The target is a bacterial profilin.

Target sequence: MSVATPDWVARHDAKLVASENGQSWMLFFGDELTYLISLIPSKGKHGVKIMQTINGKQLPCDKIFDTADEACLAGLDVFRAKVGW

Starting nanobody, numbered sequentially along the chain: QVQLQESGGGLVQPGGSLRLSCTASESFSNVNSMGWYRQISGKERELVARIIIRSGRTDYSDSVKGRFTITRDNTKNTVYLQMNSLKRGDTAVYYCNAFVVRRGLFSEIWGQGTQVTVSS

The predicted pose of the binder on its target:
């Protein structure tokens, strides 16, 4: 819910903005929102969805997590791995 | 809290046109982007068009490019979707969507949906 912006996000001139309800996060580059990371319920725990906002396509992540914070960090790691950061 | 009100749906023949409207209950000053999604019966909701409020940049799905145009009127807190050359495959519930950013946090807001039916 209160995930701090990782250093590697800021080093690439991006911003991580949390939702008011604590269930999603958005990566911004400048004024353009580019990726939405959302918590989804999965087997009584937390899954995560990572979506490119411009085309609606998702990056795969099948893992589930005990806490929302773990799910968020894992979603960020999936994005980081995909883009090679 | 921002609310979205859609209008303009209805029944139209193939080849016809409709214009959807979506009005935000507050000024666009905190609205990052607005867009239209649709849900064709039996399918997942899919992006149709998006506009970034500050820059005016627009994006469209491939299935509607050249036929649909998203525009904004910041003085009326409204976005429009002009839908031309409508096909039976465009029949769906169309939903307005907004991302609002305040005090370093965002909200995703959805309208109630408006039915568009393309049928002869």
């Amino acid at each position: 819910m209160s995930v701090a912006t990782p250093d590697w996000v800021a080093r690439h001139d991006a911003k991580l903005v949390a939702s008011e309800n604590g269930q999603s996060w958005m990566l911004f580059f400048g004024d353009e929102l580019t990726y939405l990371i959302s918590l989804i319920p999965s087997k009584g725990k937390h899954g995560v969805k990572i979506m490119q906002t411009i085309n609606g396509k998702q990056l795969p992540c099948d893992k589930i997590f005990d806490t929302a914070d773990e799910a968020c960090l894992a979603g960020l790691d999936v994005f980081r791995a995909k883009v090679g950061w | 809290q921002v609310q979205l009100q859609e209008s303009g749906g209805g029944l139209v023949q193939p080849g016809g046109s409709l214009r959807l409207s979506c009005t935000a209950s507050e000024s666009f000053s905190n609205v990052n982007s607005m867009g239209w999604y649709r849900q064709i019966s039996g399918k997942e909701r899919e992006l149709v068009a998006r506009i970034i409020i500050r820059s005016g940049r627009t994006d469209y799905s491939d299935s509607v490019k050249g036929r649909f145009t998203i525009t904004r009127d910041n003085t009326k807190n409204t976005v429009y979707l002009q839908m031309n050359s409508l096909k039976r495959g465009d029949t769906a519930v169309y939903y307005c969507n907004a991302f609002v950013v305040r005090r370093g946090l965002f909200s995703e807001i959805w309208g109630q949906g408006t039915q568009v039916t393309v049928s002869s």

All structures and binding effects described here are computed, not measured.

The starting design is the first template, the best design so far, against which a variant is judged. Edits R57P and L105K replace an arginine salt-bridged to target Glu32 and a leucine lying against target Ala18 and Glu20. Predicted binding moves upward, and this variant becomes the template. Pro57 only grazes target Glu32 and Ile54, Lys105 keeps the leucine's partners, and binder Ser107 loses its hydrogen bond to Glu20. A positive charge near that glutamate may outweigh the losses, although neither edit is tested alone.

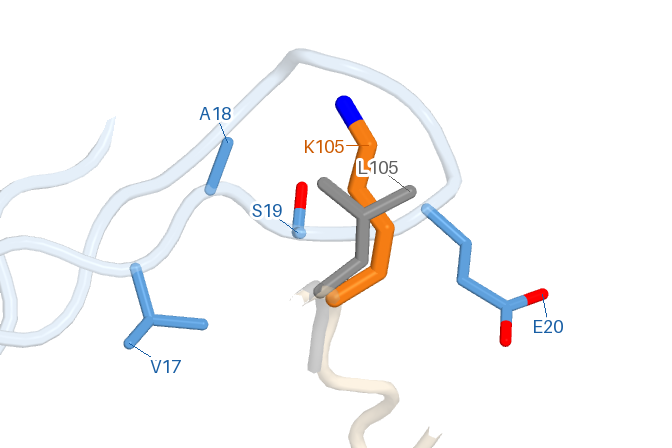
L105K beside target Ala18 and Glu20, with the old side chain gray, the new one orange and target residues blue. These views use one predicted model apiece and draw its polar contacts as dashes; some don't hold up in repeat predictions, and the text doesn't count them.

S33D, V101I and K105L change a serine brushing target Leu33, a valine resting on target Phe28 and the newly installed lysine. The computed result is much weaker binding, and the template stays. No reliable pose emerges. Removing the charge near target Glu20 is one possible cause among the three edits.

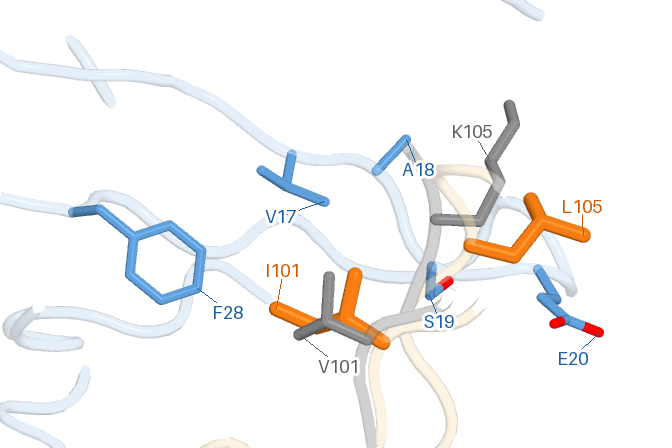
K105L and V101I, overlaid on the template's pose, with target Ala18, Glu20 and Phe28.

G104S and F106G both fall in the binder's CDR3 loop. Gly104 skims target Val17 and Ala18, while Phe106 nestles against target Val17 to Ser19, Ser24 to Met26 and Leu36, its backbone hydrogen-bonded to those of Ala18 and Glu20. When these edits enter the template, predicted binding declines, and they are dropped. The pose is uncertain, but losing the ring plausibly leaves a broad patch uncovered.

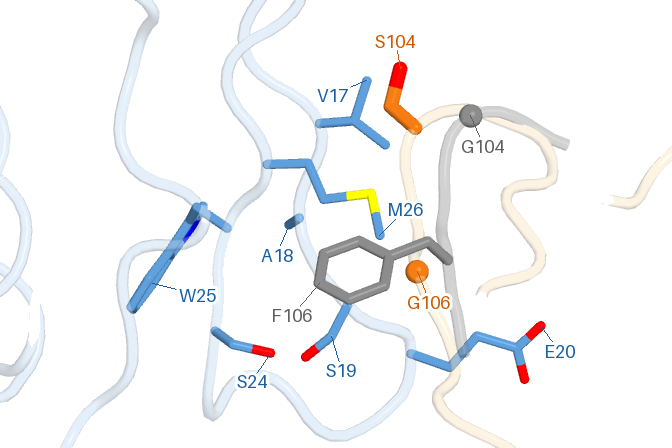
F106G and G104S, overlaid on the template's pose, with target Val17 to Glu20 and Ser24 to Met26.

S33D, P57R and F99L alter the serine near target Leu33, the proline grazing target Glu32 and Ile54, and a phenylalanine on target Met26, Leu33 and Leu36. Carrying them, the binder forms a stronger modelled interaction and becomes the template. Arg57 regains its salt bridge, Leu99 retains Met26 and Leu36, and Asp33 makes only glancing contact. Binder Asn32 and Val101 now reach Met26, and binder Asp62 pairs with target Lys57. Packing is lost from binder Leu47, Arg50 and Phe106 to target Asn55, Ile54 and Leu36, respectively. The added charge pairs and fuller cover of Met26 may together explain the gain.

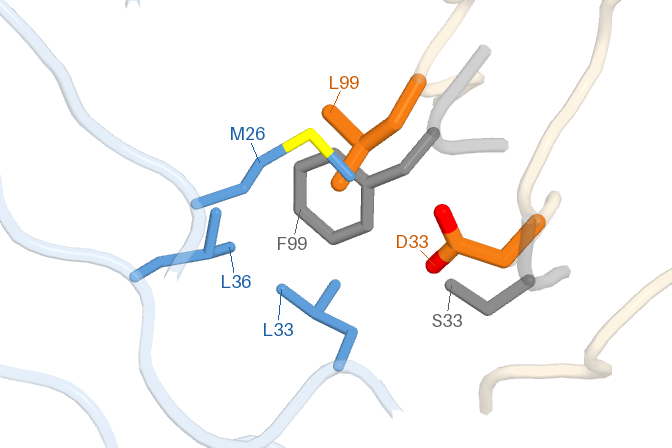
F99L and S33D with target Met26, Leu33 and Leu36.

R54S, L99I and F106L replace an arginine in marginal contact with target Asp31, the leucine on target Met26 and Leu36, and the CDR3 ring. Predicted binding moves sharply downward, so the variant is discarded. It has no dependable pose. Leucine at 106 is still hydrophobic, but may lack the flat surface this patch suits.

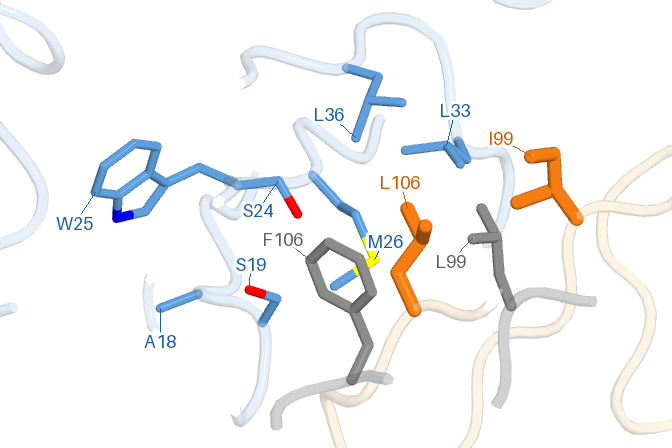
F106L and L99I with target Trp25, Met26, Leu33 and Leu36.

R54N and F106I again change the arginine near target Asp31 and the ring against target Trp25 and its neighbours. Computed binding is far weaker, with no settled pose, and neither edit is kept. Isoleucine branches close to the backbone and probably fills the ring's space poorly.

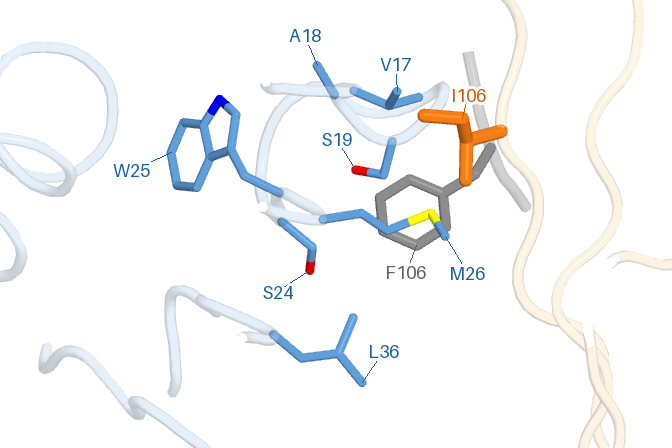
F106I, overlaid on the template's pose, with target Val17, Trp25 and Met26.

R57A removes the side chain paired with target Glu32, and G104D replaces the glycine beside target Val17 and Ala18. With these edits, expected binding falls steeply, and the template stands. The binder cannot be placed with confidence. An earlier template managed without Arg57, so suspicion also falls on Asp104, which may restrict the loop or repel the acidic target surface.

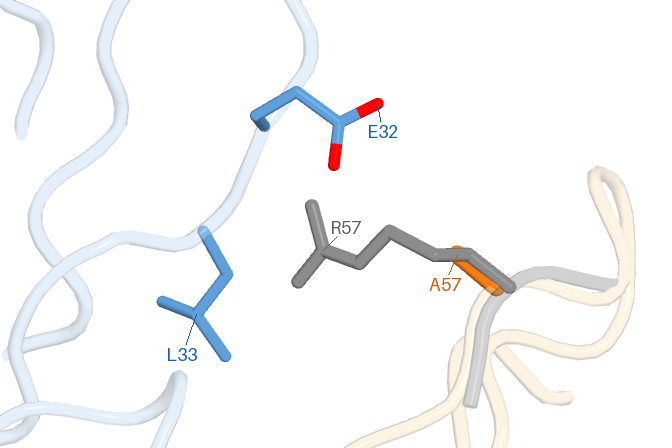
R57A, overlaid on the template's pose, with target Glu32 and Leu33.

N32Y enlarges a CDR1 residue lying on target Met26 and Phe28, while F106R puts a charge in place of the ring. This variant is predicted to interact much more weakly than the template and is set aside. No clear pose results. Crowding at 32 and the cost of burying arginine at 106 are both plausible causes.

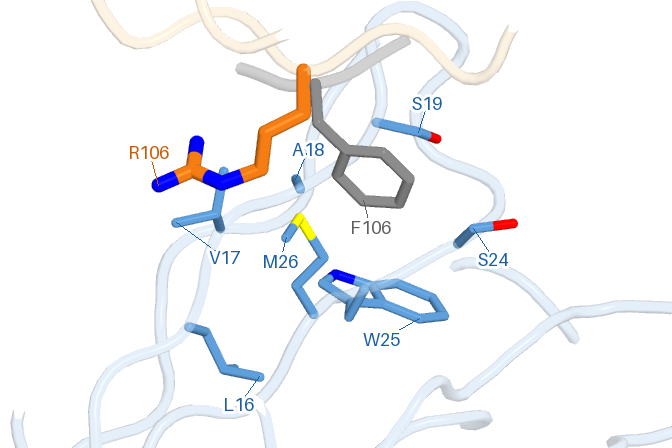
F106R, overlaid on the template's pose, with target Val17, Trp25 and Met26.

R54H and F106K revisit the arginine skirting target Asp31 and the ring between target Val17 and Met26. The predicted direction is strongly downward, and the template is unchanged. The pose is unresolved, but a flexible, charged lysine seems a poor substitute for a rigid, nonpolar ring.

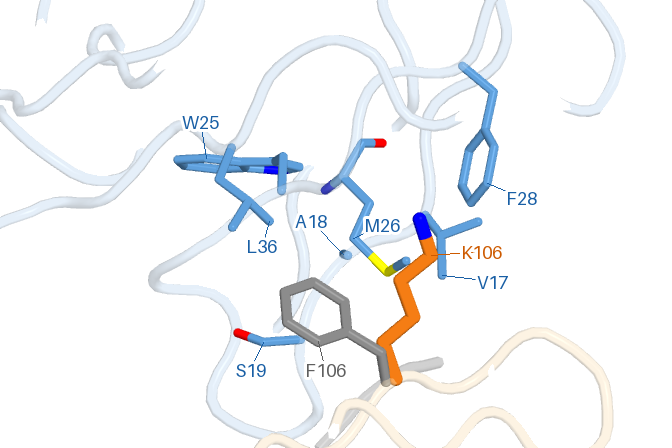
F106K, overlaid on the template's pose, with target Val17, Trp25, Met26 and Phe28.

R57Y and K105M neutralize two binder residues, one paired with target Glu32 and the other against target Ala18 and Glu20. The calculation gives far weaker binding and no trustworthy pose, so both edits are dropped. Methionine has roughly lysine's reach, which suggests that charge matters at one or both sites.

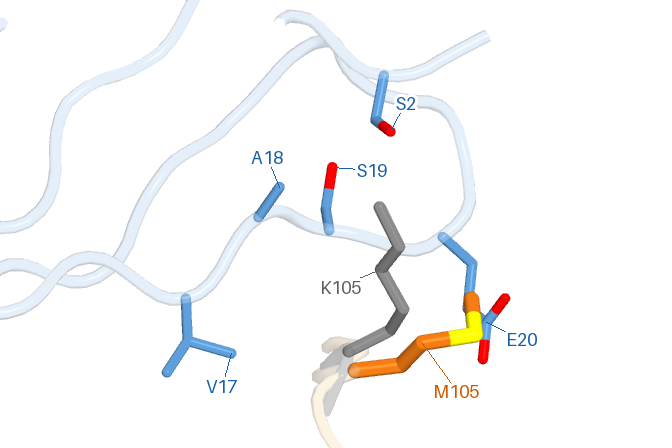
K105M, overlaid on the template's pose, with target Ala18 and Glu20.

D59Q, V101T and S107A alter residues that respectively lean on target Ile54, rest on Met26 and brush Glu20. Once they are introduced, modelled binding declines greatly, and the variant is rejected. Threonine may be too polar beside Met26, but without a reliable pose the contacts cannot apportion the loss.

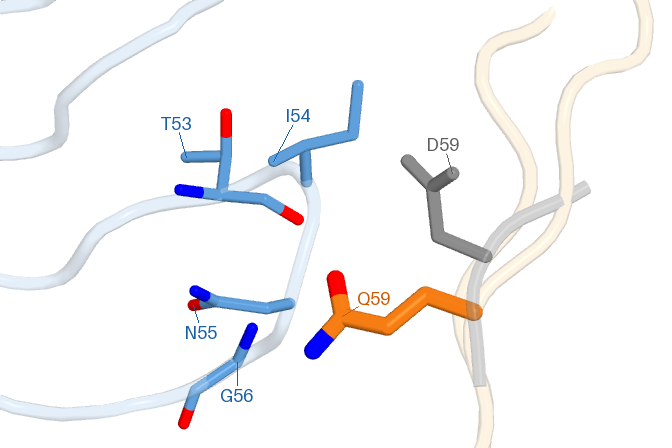
D59Q with the target loop from Thr53 to Gly56.

D59I and F106M replace the aspartate on target Ile54 and the ring on the target patch around Trp25. The expected interaction is far weaker than that of the template, which is retained. No convincing pose is found. Even a pliable hydrophobic chain may not stand in for the ring, though Ile59 could share the blame.

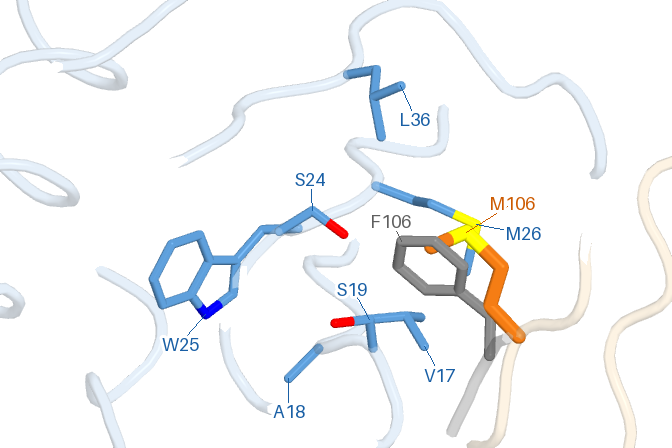
F106M with target Val17, Trp25, Met26 and Leu36.

G104S and K105L change the glycine skimming target Val17 and Ala18 and the lysine against target Glu20. Predicted binding drops a long way, the pose is undetermined, and the edits are not kept. Each has already appeared in a weaker variant, so reduced loop freedom and lost charge both remain candidates.

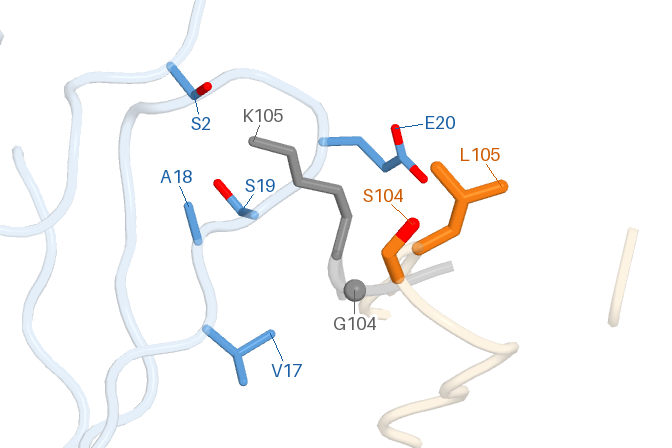
K105L and G104S, overlaid on the template's pose, with target Val17 to Glu20.

S55R changes a CDR2 serine with no consistent target contact, and V101I enlarges the valine on target Met26. Computed binding is tighter, and this variant becomes the template. Arg55 forms a salt bridge with target Glu32, while Ile101 stays on Met26. Either the new charge pair or the extra nonpolar surface could help. With S33D and V101I now both accommodated, K105L looks the likeliest cause of the second variant's loss.

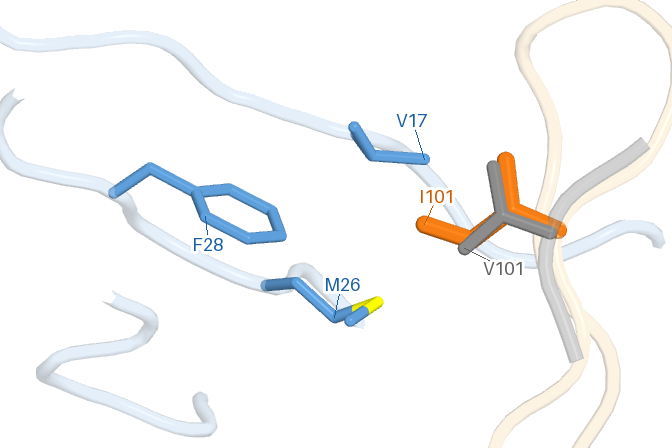
V101I with target Val17, Met26 and Phe28.

F28L and I52A shrink binder residues in CDR1 and CDR2, neither in regular contact with the target. When they enter the template, predicted binding improves, and both are carried forward. The new residues make no lasting contact either, but binder Leu47 now meets target Met51, and binder Asp59 meets target Thr53. The loops may settle differently, though direct contacts do not explain the gain.

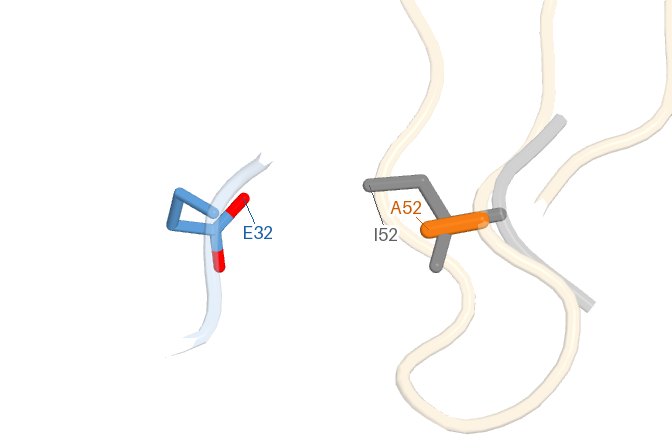
I52A with target Glu32.

R54K and R55K exchange arginines for lysines. In the template, Arg54 grazes target Asp31, while Arg55 lies against it and bridges to both Asp31 and Glu32. The variant's modelled interaction roughly matches that of the template, which stays. Lys54 has no persistent contact, and Lys55 keeps only Asp31, salt bridge included. Positive charge here may matter more than the exact pairing.

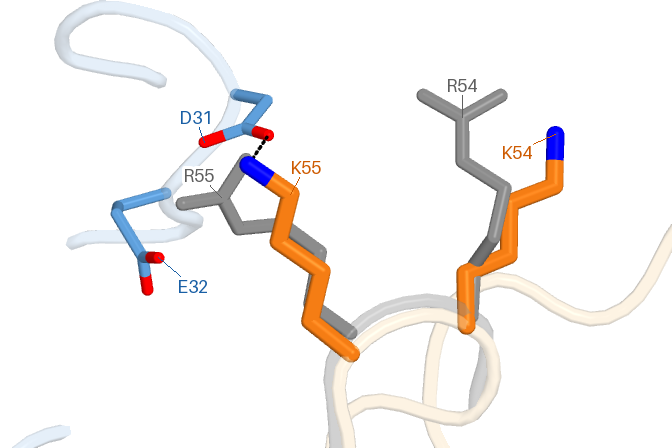
R55K and R54K with target Asp31 and Glu32.

K105R and F106Y modify the lysine along target Ala18 to Glu20 and the adjacent ring on the patch around target Trp25. Predicted binding shows essentially no change, so the template is kept. Both residues preserve their contacts, and Tyr106 adds a hydrogen bond to target Ser24. Retaining a cation and an aromatic ring appears sufficient, and the new bond may only repay the cost of taking the hydroxyl out of water.

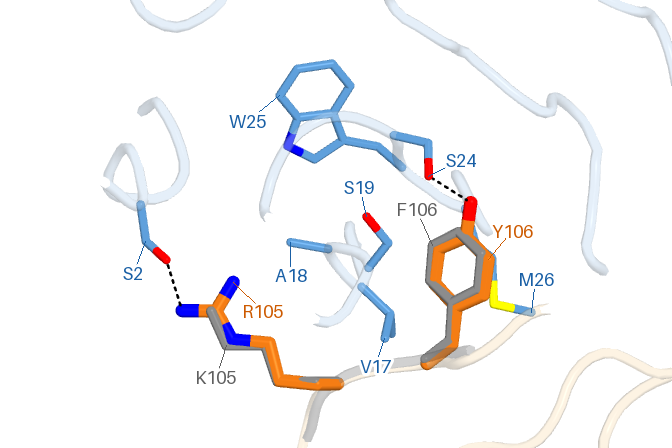
F106Y and K105R with target Ala18, Ser19, Ser24 and Trp25.

D59W and R102H replace the aspartate on target Thr53 and Ile54 and an arginine just reaching target Glu20. Binding is computed to be weaker, and the edits are dropped. Trp59 retains only Ile54, and His102 remains marginal. Binder Arg50 loses Thr53, and target Leu36 trades binder Leu99 for Phe106. The bulky indole may shift how the binder sits against the target loop.

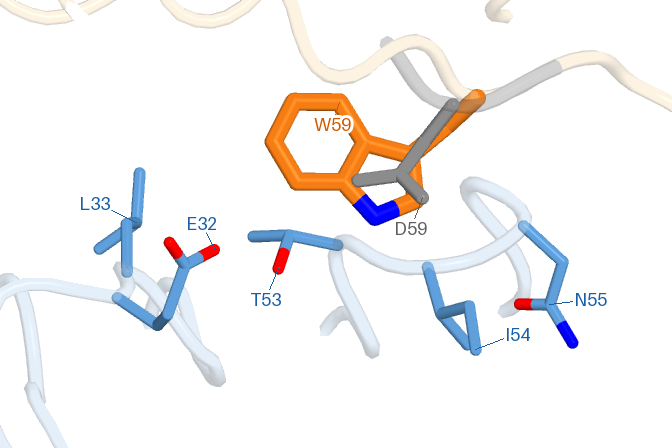
D59W with target Thr53, Ile54 and Asn55.

N32W and F106V enlarge the asparagine on target Met26 and Phe28 and remove the ring beside target Trp25. With both in place, predicted binding declines sharply, and the template stands. There is no credible pose. Valine is probably too small for its site, and tryptophan may be too large for the other.

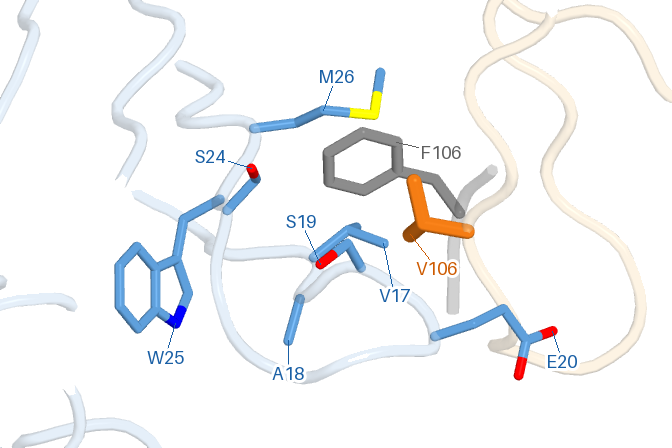
F106V, overlaid on the template's pose, with target Val17, Trp25 and Met26.

The best design overall carries F28L, S33D, I52A, S55R, F99L, V101I and L105K. It has a confidently modelled interface and is predicted to bind far better than the starting nanobody.

Final sequence: QVQLQESGGGLVQPGGSLRLSCTASESLSNVNDMGWYRQISGKERELVARIAIRRGRTDYSDSVKGRFTITRDNTKNTVYLQMNSLKRGDTAVYYCNALVIRRGKFSEIWGQGTQVTVSS

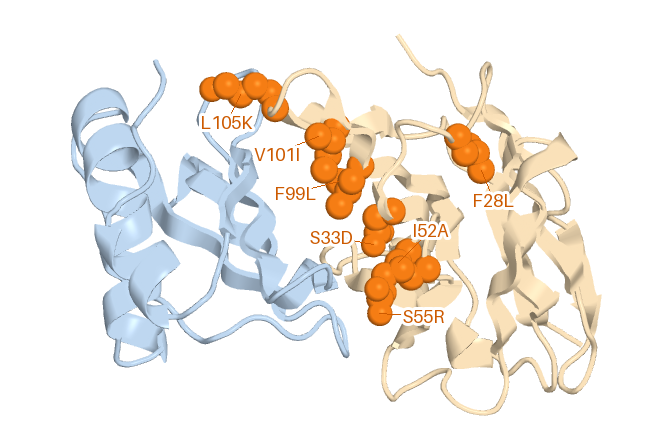
The final complex, with the target pale blue, the binder pale orange and side chains that differ from the start as orange spheres.

The predictions favor an aromatic residue, phenylalanine or tyrosine, at binder position 106. It covers target Val17 to Ser19 and Ser24 to Met26, while its backbone bonds to Ala18 and Glu20. Nearby, binder Leu99, Ile101 and Asn32 gather around target Met26, and binder Asp33 rests on target Leu33.

They also favor positive charge facing the target's acidic residues: lysine or arginine at 105 beside Glu20, either at 55 near Asp31 and Glu32, and arginine at 57 against Glu32. Binder Leu47, Arg50 and Asp59 extend the interface over the target stretch from Met51 to Gly56, and framework residues Asp62 and Glu44 engage target Lys57 and Gln58. Smaller side chains at binder positions 28 and 52, changed together, appear to help indirectly.

Every variant without an aromatic ring at 106 is predicted to bind more weakly, as are those that remove the charge from 105, replace Gly104 or Asp59, or put a large ring at 32. These edits always come with others, so the case for avoiding them is firmest at 106, where the pattern recurs with many different partners.